# Substitutions in a minibinder against a Bacteroidota four helix bundle protein

The target was a four helix bundle protein from Bacteroidota, or possibly one domain of it.

Target sequence: MTDQTRYKGFKDLQCWQEARILRQQITATAKKFPAEEKYLLQQQMIRAARSVTATIAEGYGRFTYADTRHFFIEARGSVAELLDHLTVAEDDQYLLSEQLTKLEVQCEKVFKLINGYISYLDNQRKGNMPANS

Starting binder sequence: QESESEEEERAFQMAVLFQILQHIEYQIEKLEESGDDSPETQAFLADLREQYEQVQSDLEEVQSQ

Structure prediction before any mutation:
Amino acid sequence: MTDQTRYKGFKDLQCWQEARILRQQITATAKKFPAEEKYLLQQQMIRAARSVTATIAEGYGRFTYADTRHFFIEARGSVAELLDHLTVAEDDQYLLSEQLTKLEVQCEKVFKLINGYISYLDNQRKGNMPANS
Amino acid sequence: QESESEEEERAFQMAVLFQILQHIEYQIEKLEESGDDSPETQAFLADLREQYEQVQSDLEEVQSQ
Repeated sequence: MTDQTRYKGFKDLQCWQEARILRQQITATAKKFPAEEKYLLQQQMIRAARSVTATIAEGYGRFTYADTRHFFIEARGSVAELLDHLTVAEDDQYLLSEQLTKLEVQCEKVFKLINGYISYLDNQRKGNMPANS
Repeated sequence: QESESEEEERAFQMAVLFQILQHIEYQIEKLEESGDDSPETQAFLADLREQYEQVQSDLEEVQSQ
């Protein structure tokens, strides 16, 4: 609480903060799956959730629009992958309906925040002359 | 009724713009701290400052609705 040397940067982004919450929720949920999923669905979900936050952080560390956009598109893709994994968990009845809905809502929140960032930057380039020169 | 949906959309738009402002501020700060006076870096800084002003203007517009 009194740590004045905390890293200031990507942790200030709401999309990262929400992705961190999603990562924690996915991890806690996936660890409760049957043992047969440990190296299957569990591993895949946890890796995808970690990729969302790591890829946002990597894009934040870039300085060109094209580089930042590239990584944010990848992070958005990892959120979509998590949504697919949730359908597998649903099919195999690993999640209560309320828990599934909570995870889907958090995925959608993260997706929208990342996509809003991308869309704003894309629209700015359409409204301005192309920056090819 | 629909005003709650409009408030959520406005808050979402503000969140998106705040993220972009925070990111541009970081980029400007890091480049200024680098001490790189090259014409390429100065042109890039000018572009970032212009982008910052545009995003700030868009945020002010959303806040005034």

All structures and outcomes here were computed rather than measured, and real binding may differ.

## Round 1: F44I

Binder F44, in helix 2, rested against target F63. With isoleucine there, the design scored far above the start and became the incumbent. I44 kept the contact with target F63 and added T64, suggesting that a compact, branched side chain fitted this loop better than a flat ring.

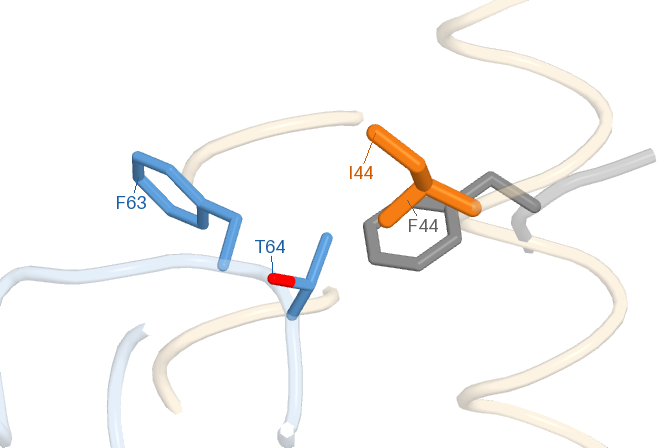
F44I beside target F63 and T64, with the old side chain gray, the new one orange and target residues blue. These views use one predicted model apiece and draw its polar contacts as dashes; the text follows the consensus of the predictions, so the two can differ.

## Round 2: F18Q, Q19I, I20Y and L31D

In binder helix 1, Q19 hydrogen-bonded to the backbone of target Q14 and C15, I20 lay against target Y117, Y120 and L121, and L31 touched target F63. F18 had no steady partner. The predicted loss was large, and the incumbent stayed. The variant could not be placed reliably on the target. Lost hydrogen bonds, crowding at position 20 or a charge beside target F63 could each have contributed.

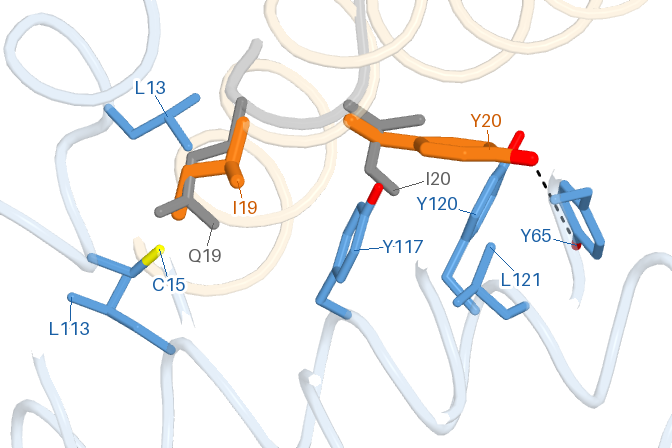
Q19I and I20Y with target L13, C15, Y117, Y120 and L121.

## Round 3: F12Y, M14Y, L17M and E50L

In helix 1, binder F12 touched target K112 and L113, and L17 touched target Y120. Binder M14 and E50 made no consistent contact. The set brought a predicted gain and was carried forward. Y12 hydrogen-bonded to the backbone of target K112, M17 stayed on target Y120, and binder Q54 gained a hydrogen bond to target N128. The added hydroxyl at position 12 may have helped, but no substitution was tested alone.

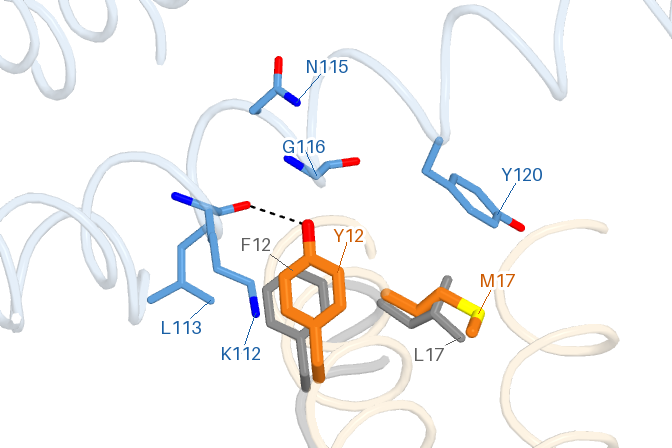
F12Y and L17M with target K112, L113, G116 and Y120.

## Round 4: I20V

Binder I20 sat among target Y117, Y120 and L121. Valine scored below the incumbent and was dropped. It reached the same residues, but being one carbon smaller, it probably filled this hydrophobic patch less fully. Elsewhere, binder V16 and Q19 gained contacts, while Q54 lost its bond to target N128.

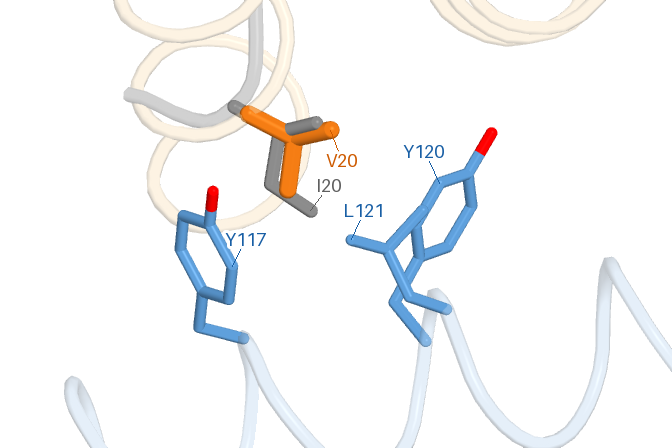
I20V among target Y117, Y120 and L121.

## Round 5: Y26D, K30N, D47Y and Q51D

Binder Y26 lay against target K8 and Y60, and K30 against target F63. In helix 2, D47 formed a salt bridge with target R125, and Q51 grazed target Y65, Q124 and R125. The predicted effect was strongly negative, so none was kept. No dependable binding mode emerged, perhaps because aromatic packing and a charge pair were removed together.

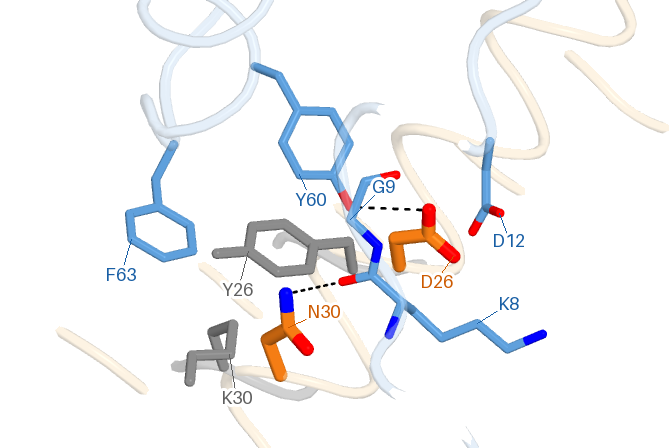
Y26D and K30N with target K8, Y60 and F63.

## Round 6: Q22M, H23M, L31F and L48A

Binder Q22 hydrogen-bonded to the backbone of target D12, and H23 to target Y117 and the Y60 backbone. Binder L31 touched target F63, which L48 only brushed. The variant was predicted to bind much more weakly and was discarded. Its placement was uncertain. Methionine cannot reproduce histidine's hydrogen bonds, which is one possible cause among several.

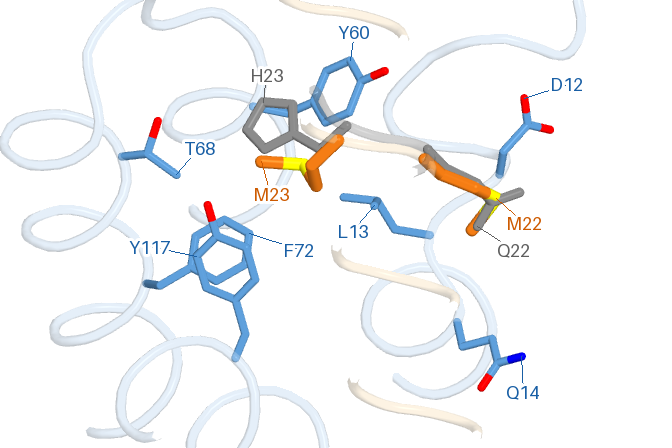
H23M and Q22M with target D12, Y60, T68 and Y117.

## Round 7: Y12E and E25D

Binder Y12 leaned on target K112 and bonded to its backbone, while E25 had no regular partner. The pair scored far below the incumbent. E12 made a salt bridge with target K112, but binder Q19 shifted toward target Q14 and lost its backbone bonds to target C15 and L113. The new charge pair apparently did not make up for what was lost.

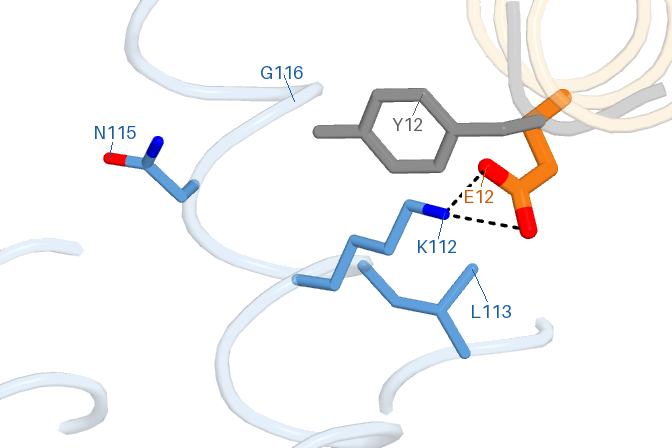
Y12E near target K112, L113, N115 and G116.

## Round 8: Y12R and I44L

This round replaced binder Y12, on target K112, and I44, on target F63 and T64. A large predicted loss left the incumbent in place. R12 only skimmed target L113, L44 lost target T64, and binder Q19 again lost its backbone bonds. Repulsion between arginine and target K112 is plausible, though leucine's different branching may also have mattered.

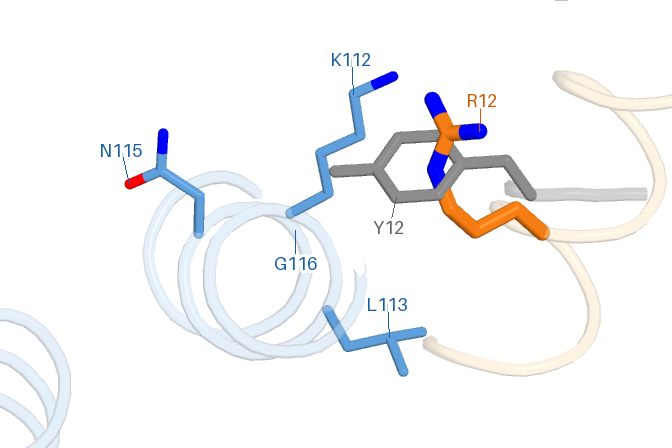
Y12R near target K112, L113, N115 and G116.

## Round 9: H23N and E29N

Binder H23 nestled against target Y60 and T68, bonding to Y117 and the Y60 backbone. Binder E29 paired with target K8. These substitutions were expected to hurt badly and were not kept. The modelled complex was too uncertain to interpret, but asparagine, though polar, may have lacked the reach and packing surface of the histidine ring.

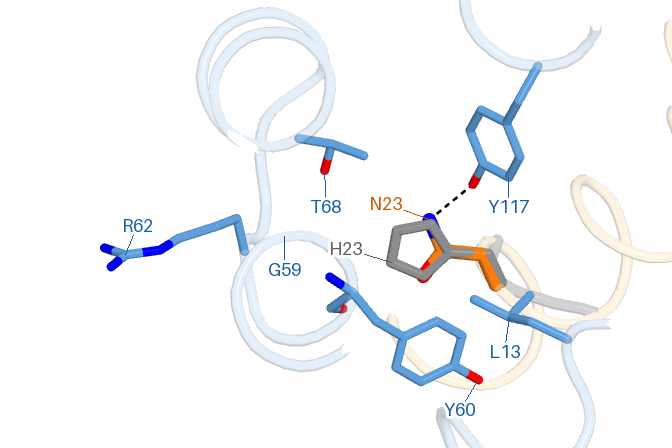
H23N among target Y60, R62, T68 and Y117.

## Round 10: Q22F and D47K

Binder Q22 bonded to the backbone of target D12, and D47 paired with target R125. The predicted effect was negative, and the incumbent held. F22 still touched target D12 without the hydrogen bond, while K47 found no steady partner. Reversing the charge opposite an arginine seems a likely cost, although it was not isolated.

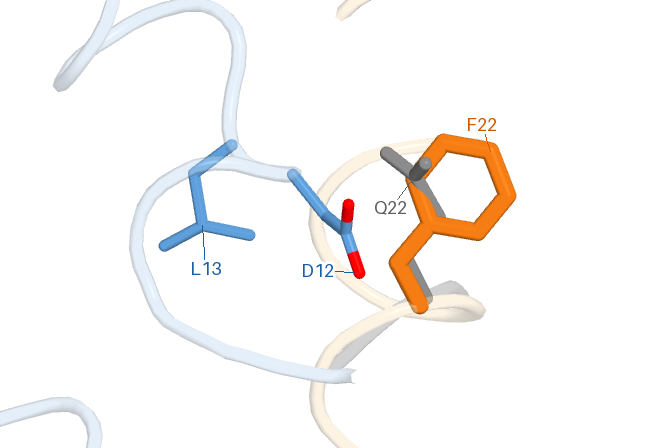
Q22F beside target D12 and L13.

## Round 11: K30G

Binder K30, late in helix 1, lay against target F63. Glycine alone scored far below the incumbent. The binder shifted, leaving G30 in faint contact with target G116, S119 and Y120. Lysine's long carbon chain had probably helped cover the F63 ring, and glycine may also have loosened the helix.

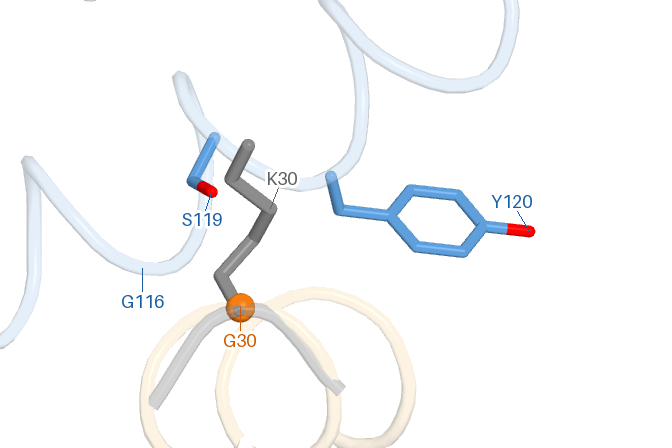
K30G with target G116, S119 and Y120, the old binder overlaid on the new pose.

## Round 12: V16F and Q19S

Binder V16 sat over target G116. Binder Q19 touched target L13, C15 and Y117 and bonded to the C15 and L113 backbones. The variant was predicted to bind far more weakly and was set aside. It had no trustworthy placement. Phenylalanine may have been too bulky for the close approach over glycine, or serine too short to replace glutamine.

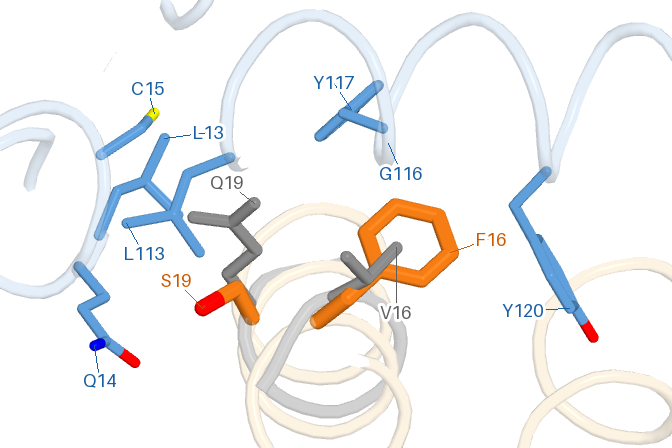
Q19S and V16F overlaid on the earlier design's pose, with target L13, C15, L113 and G116.

## Round 13: E29V and V55P

Binder E29 formed a salt bridge with target K8, and V55, in helix 2, touched target Y120. The result was a large predicted loss, and neither was kept. The binder's position was unresolved. Proline, which lacks the backbone hydrogen that a helix relies on, was the likelier culprit, but the lost charge could have contributed.

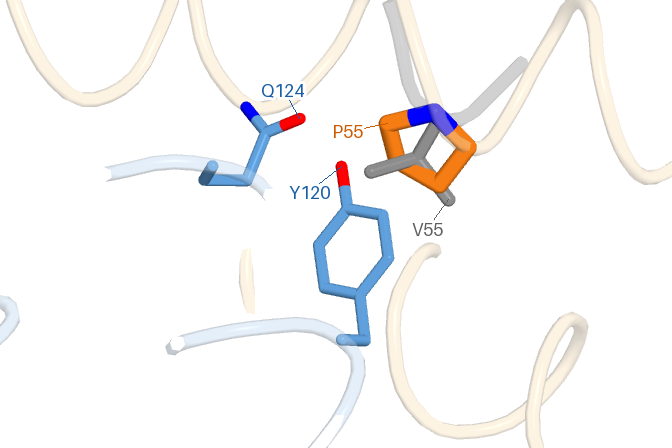
V55P near target Y120 and Q124.

## Round 14: Q22L

Binder Q22 both touched target D12 and bonded to its backbone. Leucine scored about level with the incumbent, which was retained. L22 kept the contact without the hydrogen bond, suggesting that this bond added little.

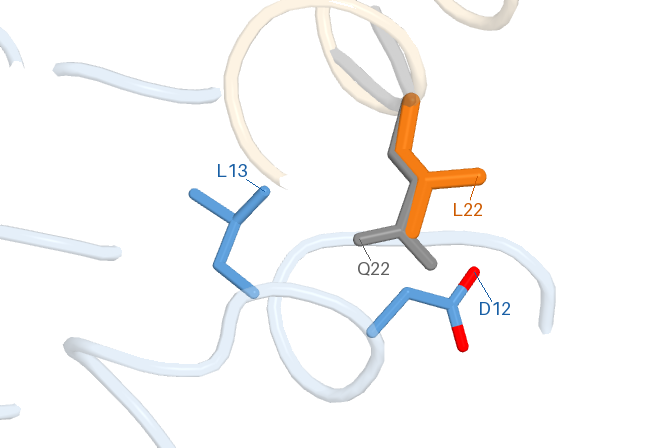
Q22L beside target D12 and L13.

## Round 15: D58Y

Binder D58, late in helix 2, lay against target Y120 and hydrogen-bonded to it. Tyrosine was expected to hurt greatly and was dropped. Y58 made no lasting contact. Binder Q51 bonded to target Y120 instead, but I20 lost target L121, H23 lost target T68, and Q22 lost its backbone bond. The short carboxylate may therefore have helped seat the whole binder.

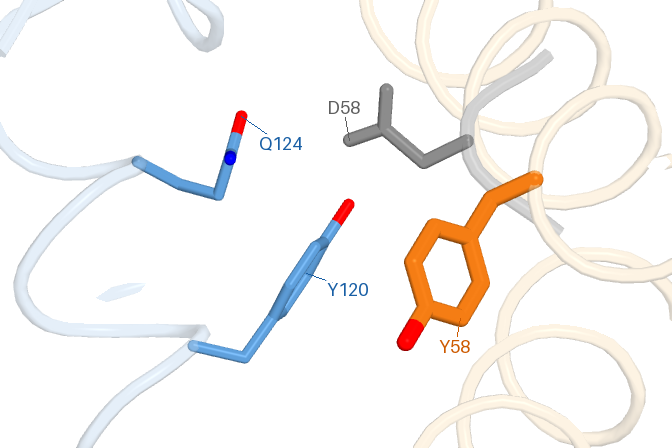
D58Y near target Y120 and Q124.

## Round 16: M17S, Q22V, E25K and L48K

Binder M17 touched target Y120, Q22 bonded to target D12, L48 grazed target F63, and E25 had no stable contact. Together the substitutions scored far below the incumbent. S17 lost target Y120, and V22 kept only its packing. K48 bonded to the backbone of target F63 and binder D47 to target Y65, yet binder I20, H23 and I44 each lost packing. The new hydrogen bonds seemingly could not offset a looser fit.

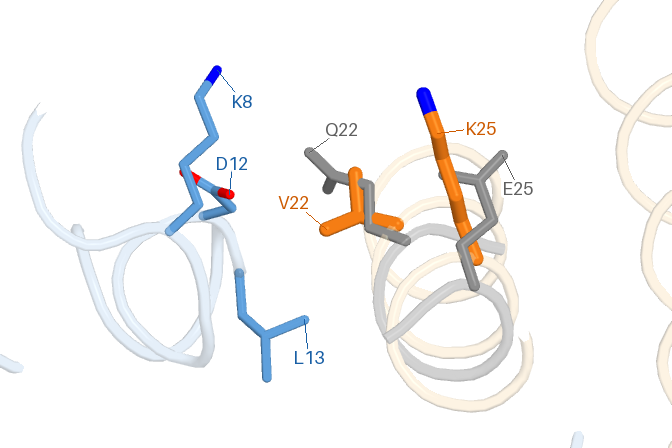
Q22V and E25K with target K8, D12 and L13.

## Round 17: E29D

Binder E29 reached from helix 1 to pair with target K8. Shortening it to aspartate left predicted binding essentially unchanged, and glutamate stayed. D29 hardly reached the lysine, so a full salt bridge appeared dispensable here.

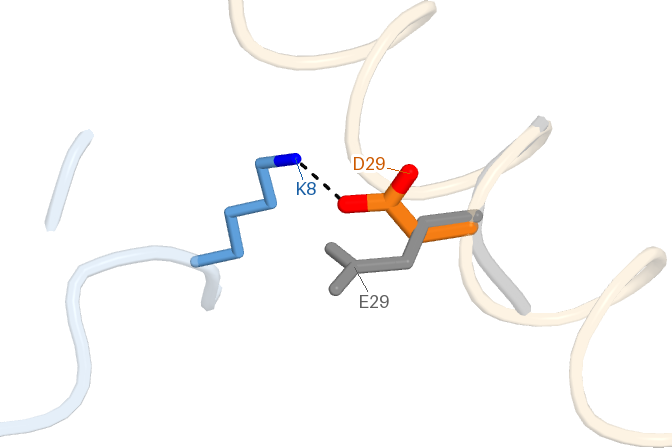
E29D beside target K8.

## Round 18: Q19M and I24T

Binder Q19 touched target L13, C15 and Y117 and bonded to the C15 and L113 backbones, while I24 had no steady target contact. The pair was predicted to bind more tightly and became the incumbent. M19 settled against target L13, Q14, C15 and L113. Binder E25 gained a salt bridge to target K8, and Q51 touched target L121 and bonded to R125, though binder Q22 lost its backbone bond. The gain may have come from this wider adjustment.

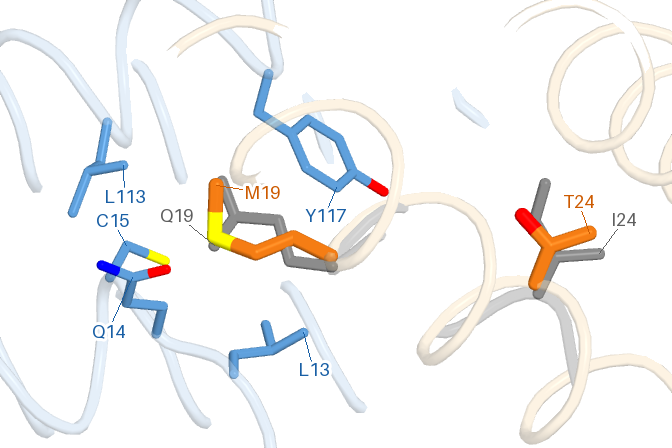
Q19M and I24T with target L13, Q14, C15, L113 and Y117.

## Round 19: M19Q

Binder M19, lying against target L13, Q14, C15 and L113, was returned to glutamine while T24 remained. The predicted effect was neutral, so methionine stayed. Q19 bonded to the backbones of target Q14, C15 and L113, suggesting that polar bonding and nonpolar packing served about equally. T24 may thus have contributed to the previous gain, although no direct contact explained how.

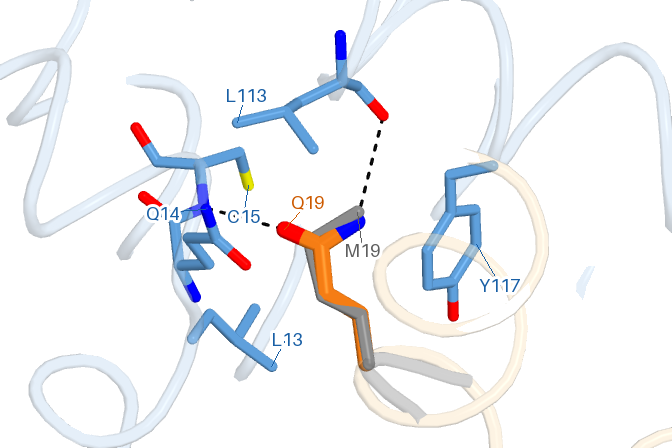
M19Q among target L13, Q14, C15, L113 and Y117.

## The final design

The best design came from round 18 and scored far above the start, with a confidently predicted interface. It carried F12Y, M14Y, L17M, Q19M, I24T, F44I and E50L.

Final sequence: QESESEEEERAYQYAVMFMILQHTEYQIEKLEESGDDSPETQAILADLRLQYEQVQSDLEEVQSQ

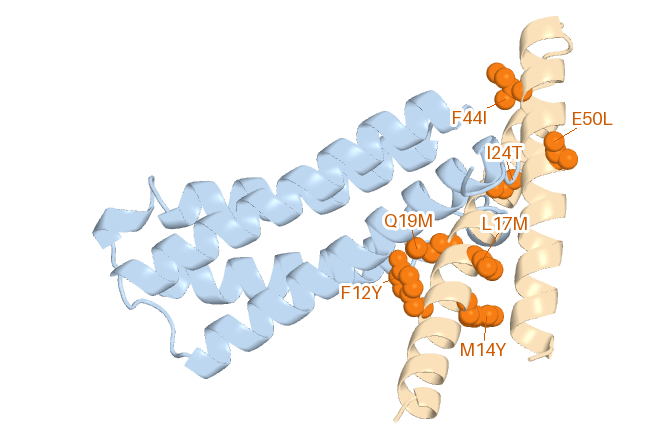
The final complex, with the target pale blue, the binder pale orange and side chains that differ from the start as orange spheres.

## What this target wants from a binder

The predictions favored close packing on two target patches. At the F63 and T64 loop, binder position 44 did much better as isoleucine than phenylalanine, alongside L31 and the long side chain of K30. At target Y117, Y120 and L121, isoleucine beat valine at binder position 20, while binder M17, V55 and the short, hydrogen-bonding D58 surrounded target Y120.

Evidence from combined substitutions was less direct. On the binder, it favored tyrosine at 12 and 26, a small side chain at 16, histidine at 23 and an acid at 47 facing target R125. Position 19 accepted glutamine or methionine, both long and flexible, while 22 tolerated leucine and 29 tolerated aspartate.

The predictions disfavored glycine at binder position 30 and a bulky ring at 58. They also went against combinations that charged position 12, put proline in helix 2 or traded established packing for new polar contacts.